Designing a minibinder against a CARD domain-containing protein

An arginine, set among leucines on a helix, offered both a charge and a long aliphatic stem at the chosen site on a CARD domain-containing protein from Astyanax mexicanus. The binder was a helical protein of 87 residues. All structures and binding outcomes described here were computed, and none was tested by experiment.

Target sequence: MCEPCLRSLRQRRVSLVDKLERHIDSLVDLLVAKNVFTRDDREEILYEKGPRGKVRKVLDILECKGEEAARIFISASSQLKESDSKTIDQAPKQTTGGLTK

Starting binder: SVNALLVQMEYYEKKDGAKGILEFLELLEKAINAKDVSIAALKAILSVLDIIGFMYEDQESKDAKEIRSTVKRLKRRAKQLIKEKLQ

Predicted starting complex, target first:
């Protein structure tokens, strides 16, 4: 069975915990908005005490939801990464005022 | 259409690993540049590009870096075309 998204989530679990912890609240909100996560899923994630635990719970829930959910998760994480990259990539520039418009 | 592209992607990956993925990305570039490419096709390609980028995000090889750079370039182009078609 071809499930590259779930395969990649399993292979990258440790890295994803590290990379997503600072974005996890935004990512969960986005996945609820995309109807990947239910209200009950969100409550289960919020029960986790720290951001790393929240990431692990997200990945566990995605495993249960299947390949399409994993694909949407990958797309959502890419959107948040692009937003961060835009902000972070501009940090070294002194003329950030020209960017804020 | 996403599933069909993913099956094709895995064929290339199994054949030649990262270099196979680079060949597949050349095919995706041709599809993006096709004269009558649909918004649906562009969205399917964007989904597959997200997956390829995700698969190679943690890898440090020369081929992985080229894959990530190519994915970024093709995503930008596909998004631009969708924006233009929606005007």
């Amino acid at each position: 069975m071809c499930e590259p998204c779930l395969r990649s989530l399993r292979q990258r679990r440790v890295s994803l915990v590290d990379k997503l912890e600072r974005h996890i609240d935004s990512l969960v909100d986005l996945l609820v908005a995309k109807n990947v996560f239910t209200r009950d899923d969100r409550e289960e994630i919020l029960y986790e005490k720290g951001p790393r635990g929240k990431v692990r719970k997200v990945l566990d829930i995605l495993e249960c939801k299947g390949e399409e959910a994993a694909r949407i998760f990958i797309s959502a994480s890419s959107q948040l990464k692009e937003s961060d990259s835009k902000t972070i990539d501009q940090a070294p520039k002194q003329t950030t005022g020209g960017l804020t418009k | 259409s996403v599933n069909a592209l993913l099956v094709q992607m895995e064929y290339y990956e199994k054949k030649d690993g990262a270099k196979g993925i680079l060949e597949f990305l050349e095919l995706l570039e041709k599809a993006i540049n096709a004269k009558d490419v649909s918004i649906a096709a562009l969205k399917a390609i964007l989904s597959v590009l997200d997956i390829i980028g995700f698969m190679y995000e943690d890898q440090e090889s020369k081929d992985a870096k080229e894959i990530r750079s190519t994915v970024k370039r093709l995503k930008r182009r596909a998004k631009q075309l969708i924006k233009e078609k929606l005007q």

Each trial was compared with the parent sequence, the best design up to that point. Mutations always refer to the binder, and residues of the target are marked as such.

1. M9E replaced a helix 1 methionine that rested against target P4. The predicted effect on binding, judged against the parent sequence, was a reduction. The glutamate made no lasting contact, and its charge was probably ill suited to a position beside the nonpolar proline ring.

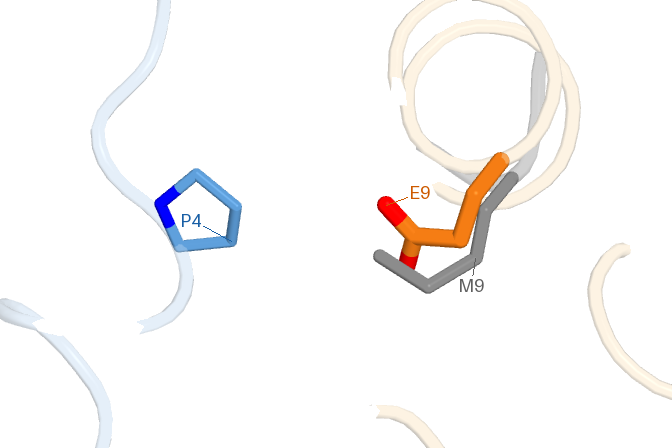
The M9E mutation near target P4, with the old side chain gray, the new one orange and target residues blue. The close-ups each come from a single predicted structure, whose polar contacts are dashed; the description keeps to bonds found in a majority of the models.

2. E10L+E13I changed two helix 1 glutamates that formed salt bridges with target R7; E10 also touched target C2. In modelled binding, the variant was on par with the parent sequence, which was retained. L10 lay against target M1 and P4, while I13 had no steady partner. The new nonpolar contacts may have offset the lost salt bridges, or those bridges may have been worth little.

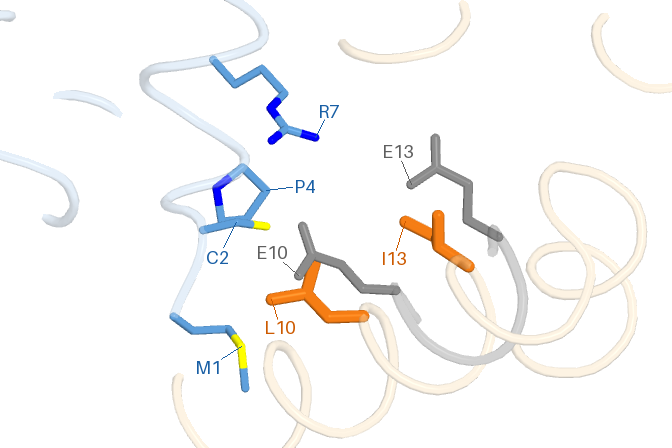
E10L+E13I with target M1, C2, P4 and R7.

3. L6M+F54M altered L6, which touched target P4, and F54 in helix 3, which nestled among target S8, L9, R12, L16, F73 and I74 and made a backbone hydrogen bond to that arginine. Predicted binding went down. M6 only grazed target P4 and C5, and M54 kept just target R12, L16 and I74, without the hydrogen bond. A flexible chain probably filled this pocket less well than a ring, although the two mutations were not separated.

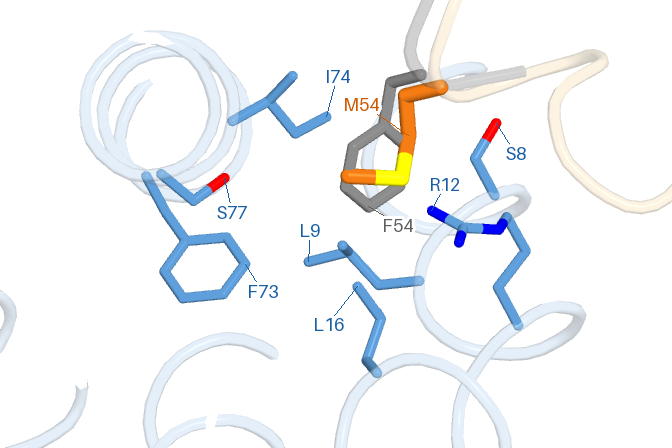
F54M with target S8, L9, R12, L16, F73, I74 and S77.

4. M9L put leucine in place of the methionine next to target P4. It had no appreciable effect on computed binding and was not kept. L9 made no steady contact, and binder D50 came near the like charge of target E82. Since leucine also lost the proline contact, the penalty in trial 1 more likely arose from glutamate's charge.

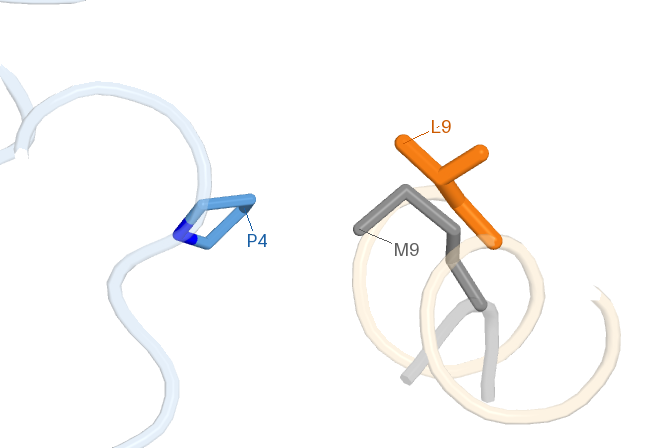
M9L beside target P4.

5. V2I enlarged a helix 1 valine that only brushed target R71. The mutation boosted predicted affinity, and the variant became the parent sequence. I2 packed against the arginine, its extra carbon presumably helping it reach the aliphatic part of that side chain.

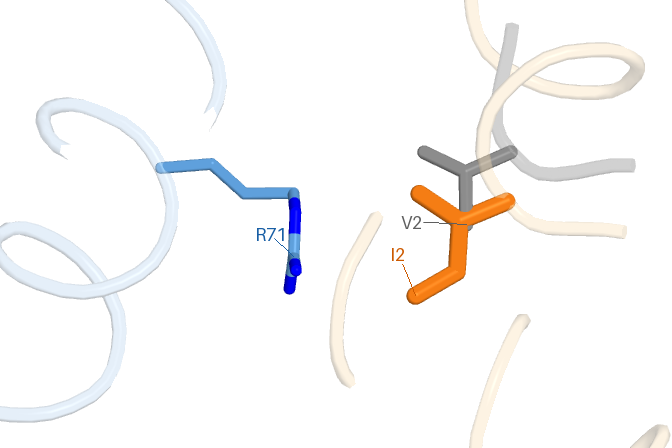
V2I beside target R71.

6. F54E substituted an acid for the ring lodged among target L9, R12, L16 and I74. The variant was predicted to bind far less strongly than the parent sequence, and it could not be placed on the target with confidence. Despite the nearby arginine, burying a carboxylate among nonpolar side chains was probably too costly.

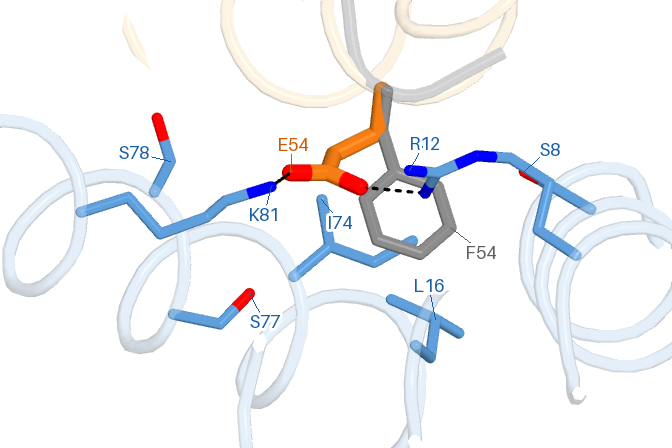
F54E with target S8, R12, L16, I74, S77, S78 and K81.

7. L27I changed a helix 2 residue with no regular partner on the target. The computed effect on binding was neutral, and the parent sequence stood. I27 likewise stayed out of the interface, which presumably explained the indifference.

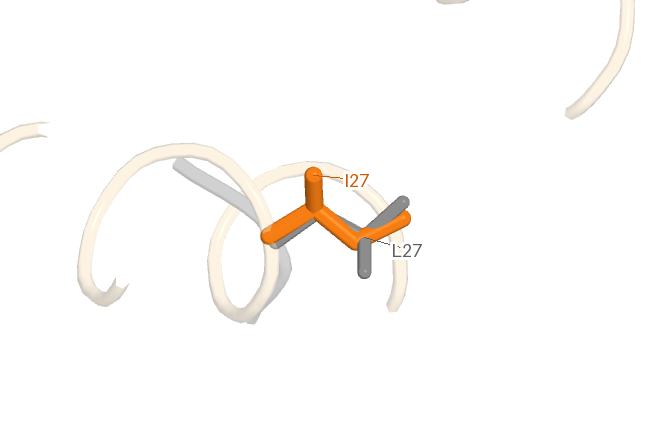
L27I, with no target residue close enough to be drawn.

8. L6M+I51L changed L6, which in this parent only skimmed target R71, and I51 in helix 3, which lay against target C5 and R71. The pair made the binder superior in predicted binding, and both mutations were carried forward. M6 settled on target P4, and L51 on target P4 and C5. Binder D50 gained packing and a hydrogen bond with target S75, while M9 left target P4 and D58 stopped packing against target R12. Better coverage of the proline and cysteine plausibly helped, but this trial could not divide the credit.

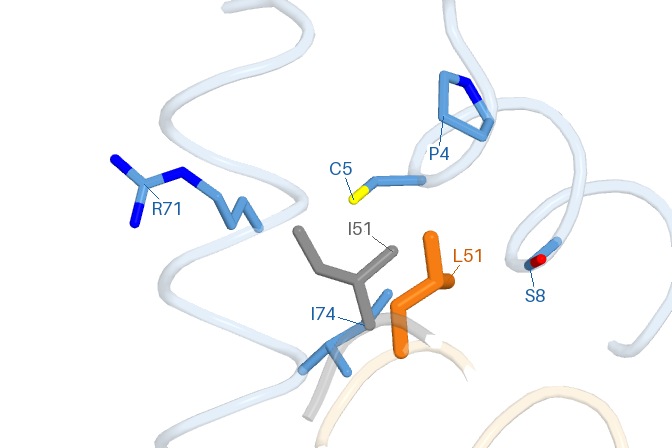
I51L with target P4, C5, S8, R71 and I74.

9. I2V+L81V shortened the isoleucine resting on target R71 and a helix 4 leucine outside the interface. Modelled binding stayed about level, so the parent sequence kept I2. V2 barely reached the arginine, and V81 found no partner. Binder M6 now packed against target R71, perhaps making up for the smaller residue at position 2.

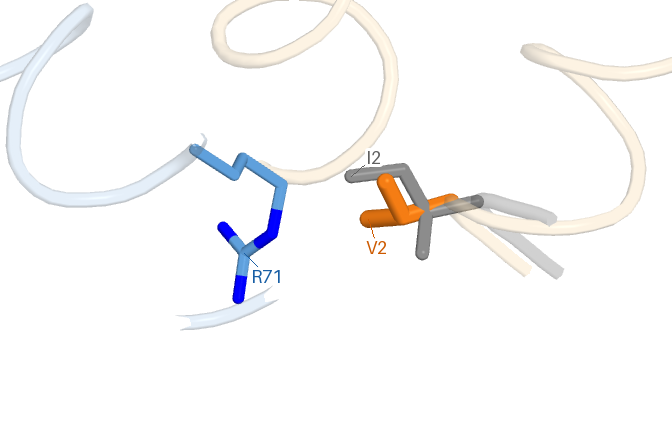
I2V beside target R71.

10. K85L removed a charge from helix 4, at a position with no persistent target contact. It left predicted binding essentially unchanged and was not adopted. The leucine made no contact either, so its nonpolar surface apparently had nothing on the target to cover.

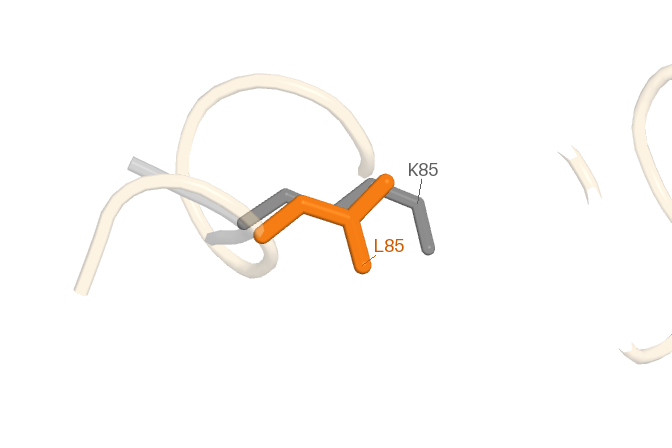
K85L, with no target residue near enough to appear.

11. E10Y+M55V replaced E10, which touched target P4 and paired with target R7, and M55 in helix 3, which grazed target S8. The mutations severely compromised predicted affinity. Y10 touched only target M1, V55 still grazed the serine, and binder M6 lost its hold on target P4. Because the salt bridge had been given up harmlessly in trial 2, disturbed packing around the proline seemed the likelier cause, though M55V could also have contributed.

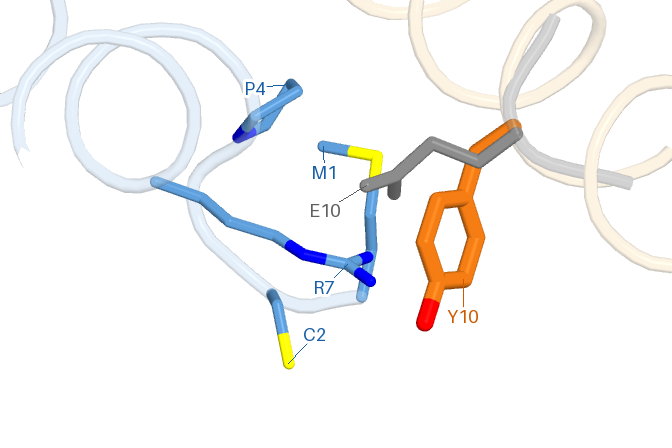
E10Y with target M1, C2, P4 and R7.

12. S47V+K72E changed a helix 3 serine at the fringe of target R71 and a helix 4 lysine without a steady partner. The variant was expected to bind less strongly than the parent sequence. V47 packed against the arginine, but E72 sat near target E82. Repulsion between the two acids may have outweighed any benefit from the valine.

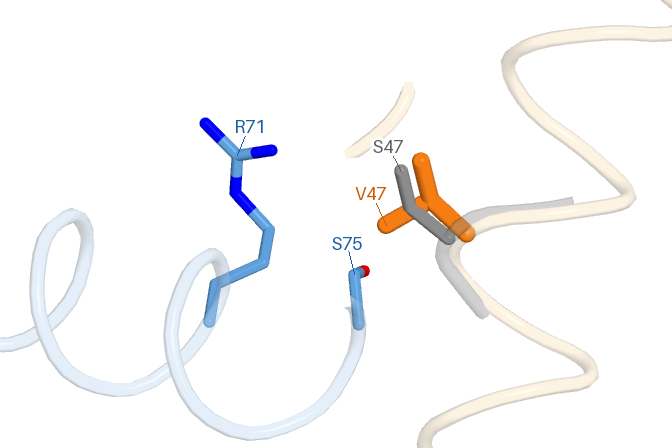
S47V with target R71 and S75.

13. D50A+F54Y altered two helix 3 residues: D50, hydrogen-bonded to target S75 and S78, and F54, in the pocket beside target R12. The predicted effect was a large reduction in binding, and no reliable pose emerged. Alanine could not have made the aspartate's side-chain hydrogen bonds, and the tyrosine hydroxyl may have fitted poorly in a nonpolar pocket. Either mutation, or both, could have been responsible.

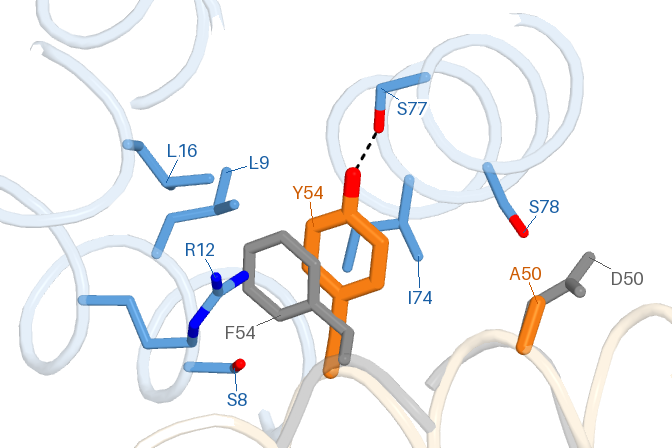
D50A+F54Y with target S8, L9, R12, L16, I74, S77 and S78.

14. E10W+K75R replaced the glutamate next to target P4 and R7, and a helix 4 lysine that hydrogen-bonded to target S78 and paired with target E82. In computed binding, the variant was inferior to the parent sequence. W10 touched only target C2, and R75 kept the salt bridge but not the hydrogen bond. Binder M6 moved from target P4 to target R71, while M9 returned to the proline. As in trial 11, an aromatic residue at position 10 coincided with displacement of M6, suggesting that bulk was unwelcome there, though the lost hydrogen bond may also have mattered.

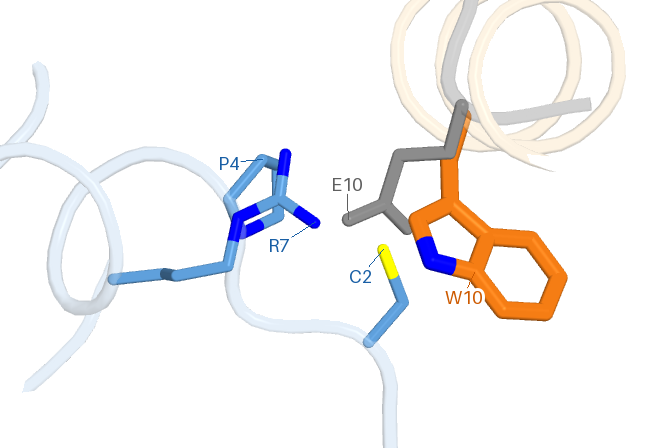
E10W with target C2, P4 and R7.

15. E57N+E60D changed two acids in the loop after helix 3. E57 packed against and formed salt bridges with target R12 and K81, whereas E60 had no stable contact. Predicted binding fell sharply. N57 only brushed target R12, K19 and K81, and D60 remained unpartnered. The shorter, neutral asparagine could not sustain the salt bridges, which probably accounted for the loss, although it was not tested alone.

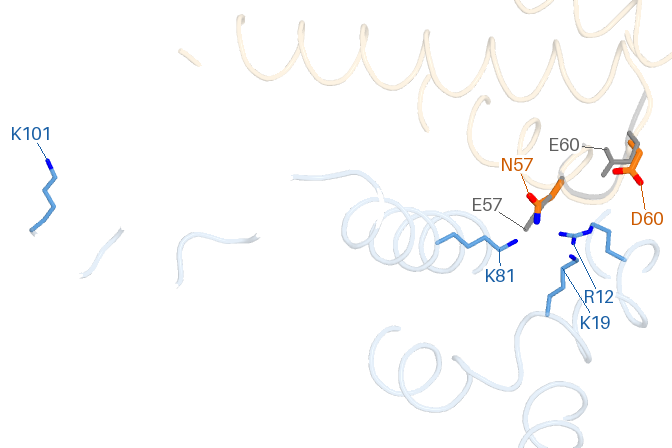
E57N+E60D with target R12, K19, K81 and K101.

16. L51I restored the original residue where leucine covered target P4 and C5. The mutation impaired modelled binding. I51 touched target C5 and R71, and the binder shifted: E10 lost its salt bridge to target R7 and D50 its packing on target S75, while M9 regained target P4 and D58 packed against target R12 again. This single change showed that leucine was preferred alongside M6, probably because its branching, farther from the backbone, allowed better seating.

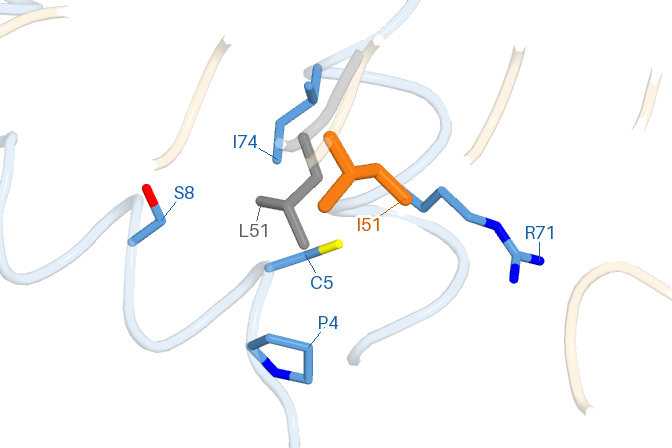
L51I with target P4, C5, S8, R71 and I74.

The best design was that of trial 8, carrying V2I+L6M+I51L. It was predicted to bind far better than the starting binder, with a confidently modelled interface.

Final binder: SINALMVQMEYYEKKDGAKGILEFLELLEKAINAKDVSIAALKAILSVLDLIGFMYEDQESKDAKEIRSTVKRLKRRAKQLIKEKLQ

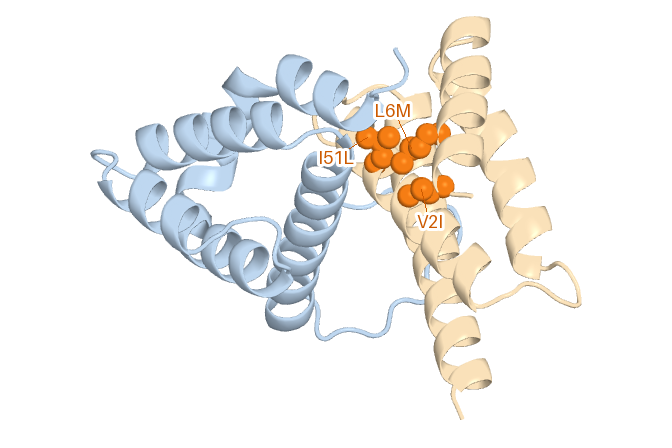
The final complex, with the target pale blue, the binder pale orange and the side chains that differ from the start as orange spheres.

For this target, the predictions favored a nonpolar center bordered by complementary charges. Binder position 54 was best served by phenylalanine, in the pocket formed by target S8, L9, R12, L16 and I74. Leucine at 51, accompanied by methionine at 6, covered the patch around target P4 and C5. Isoleucine at 2 reached target R71, although valine appeared adequate once M6 and L51 were present. Around this center, the favored design set E57 and D58 against target R12, K19 and K81, D50 against target S75 and S78, and K75 and K79 against target E82. Position 10 accepted glutamate or, in the starting background, leucine, and the substitutions at 27, 81 and 85 appeared to make little difference.

The predictions argued against an acid at 9 or 54 and against isoleucine at 51. With less certainty, because these mutations came in pairs, they also disfavored methionine or tyrosine at 54, aromatic residues at 10, removal of the acid at 50 or 57, and a new acid at 72 facing target E82.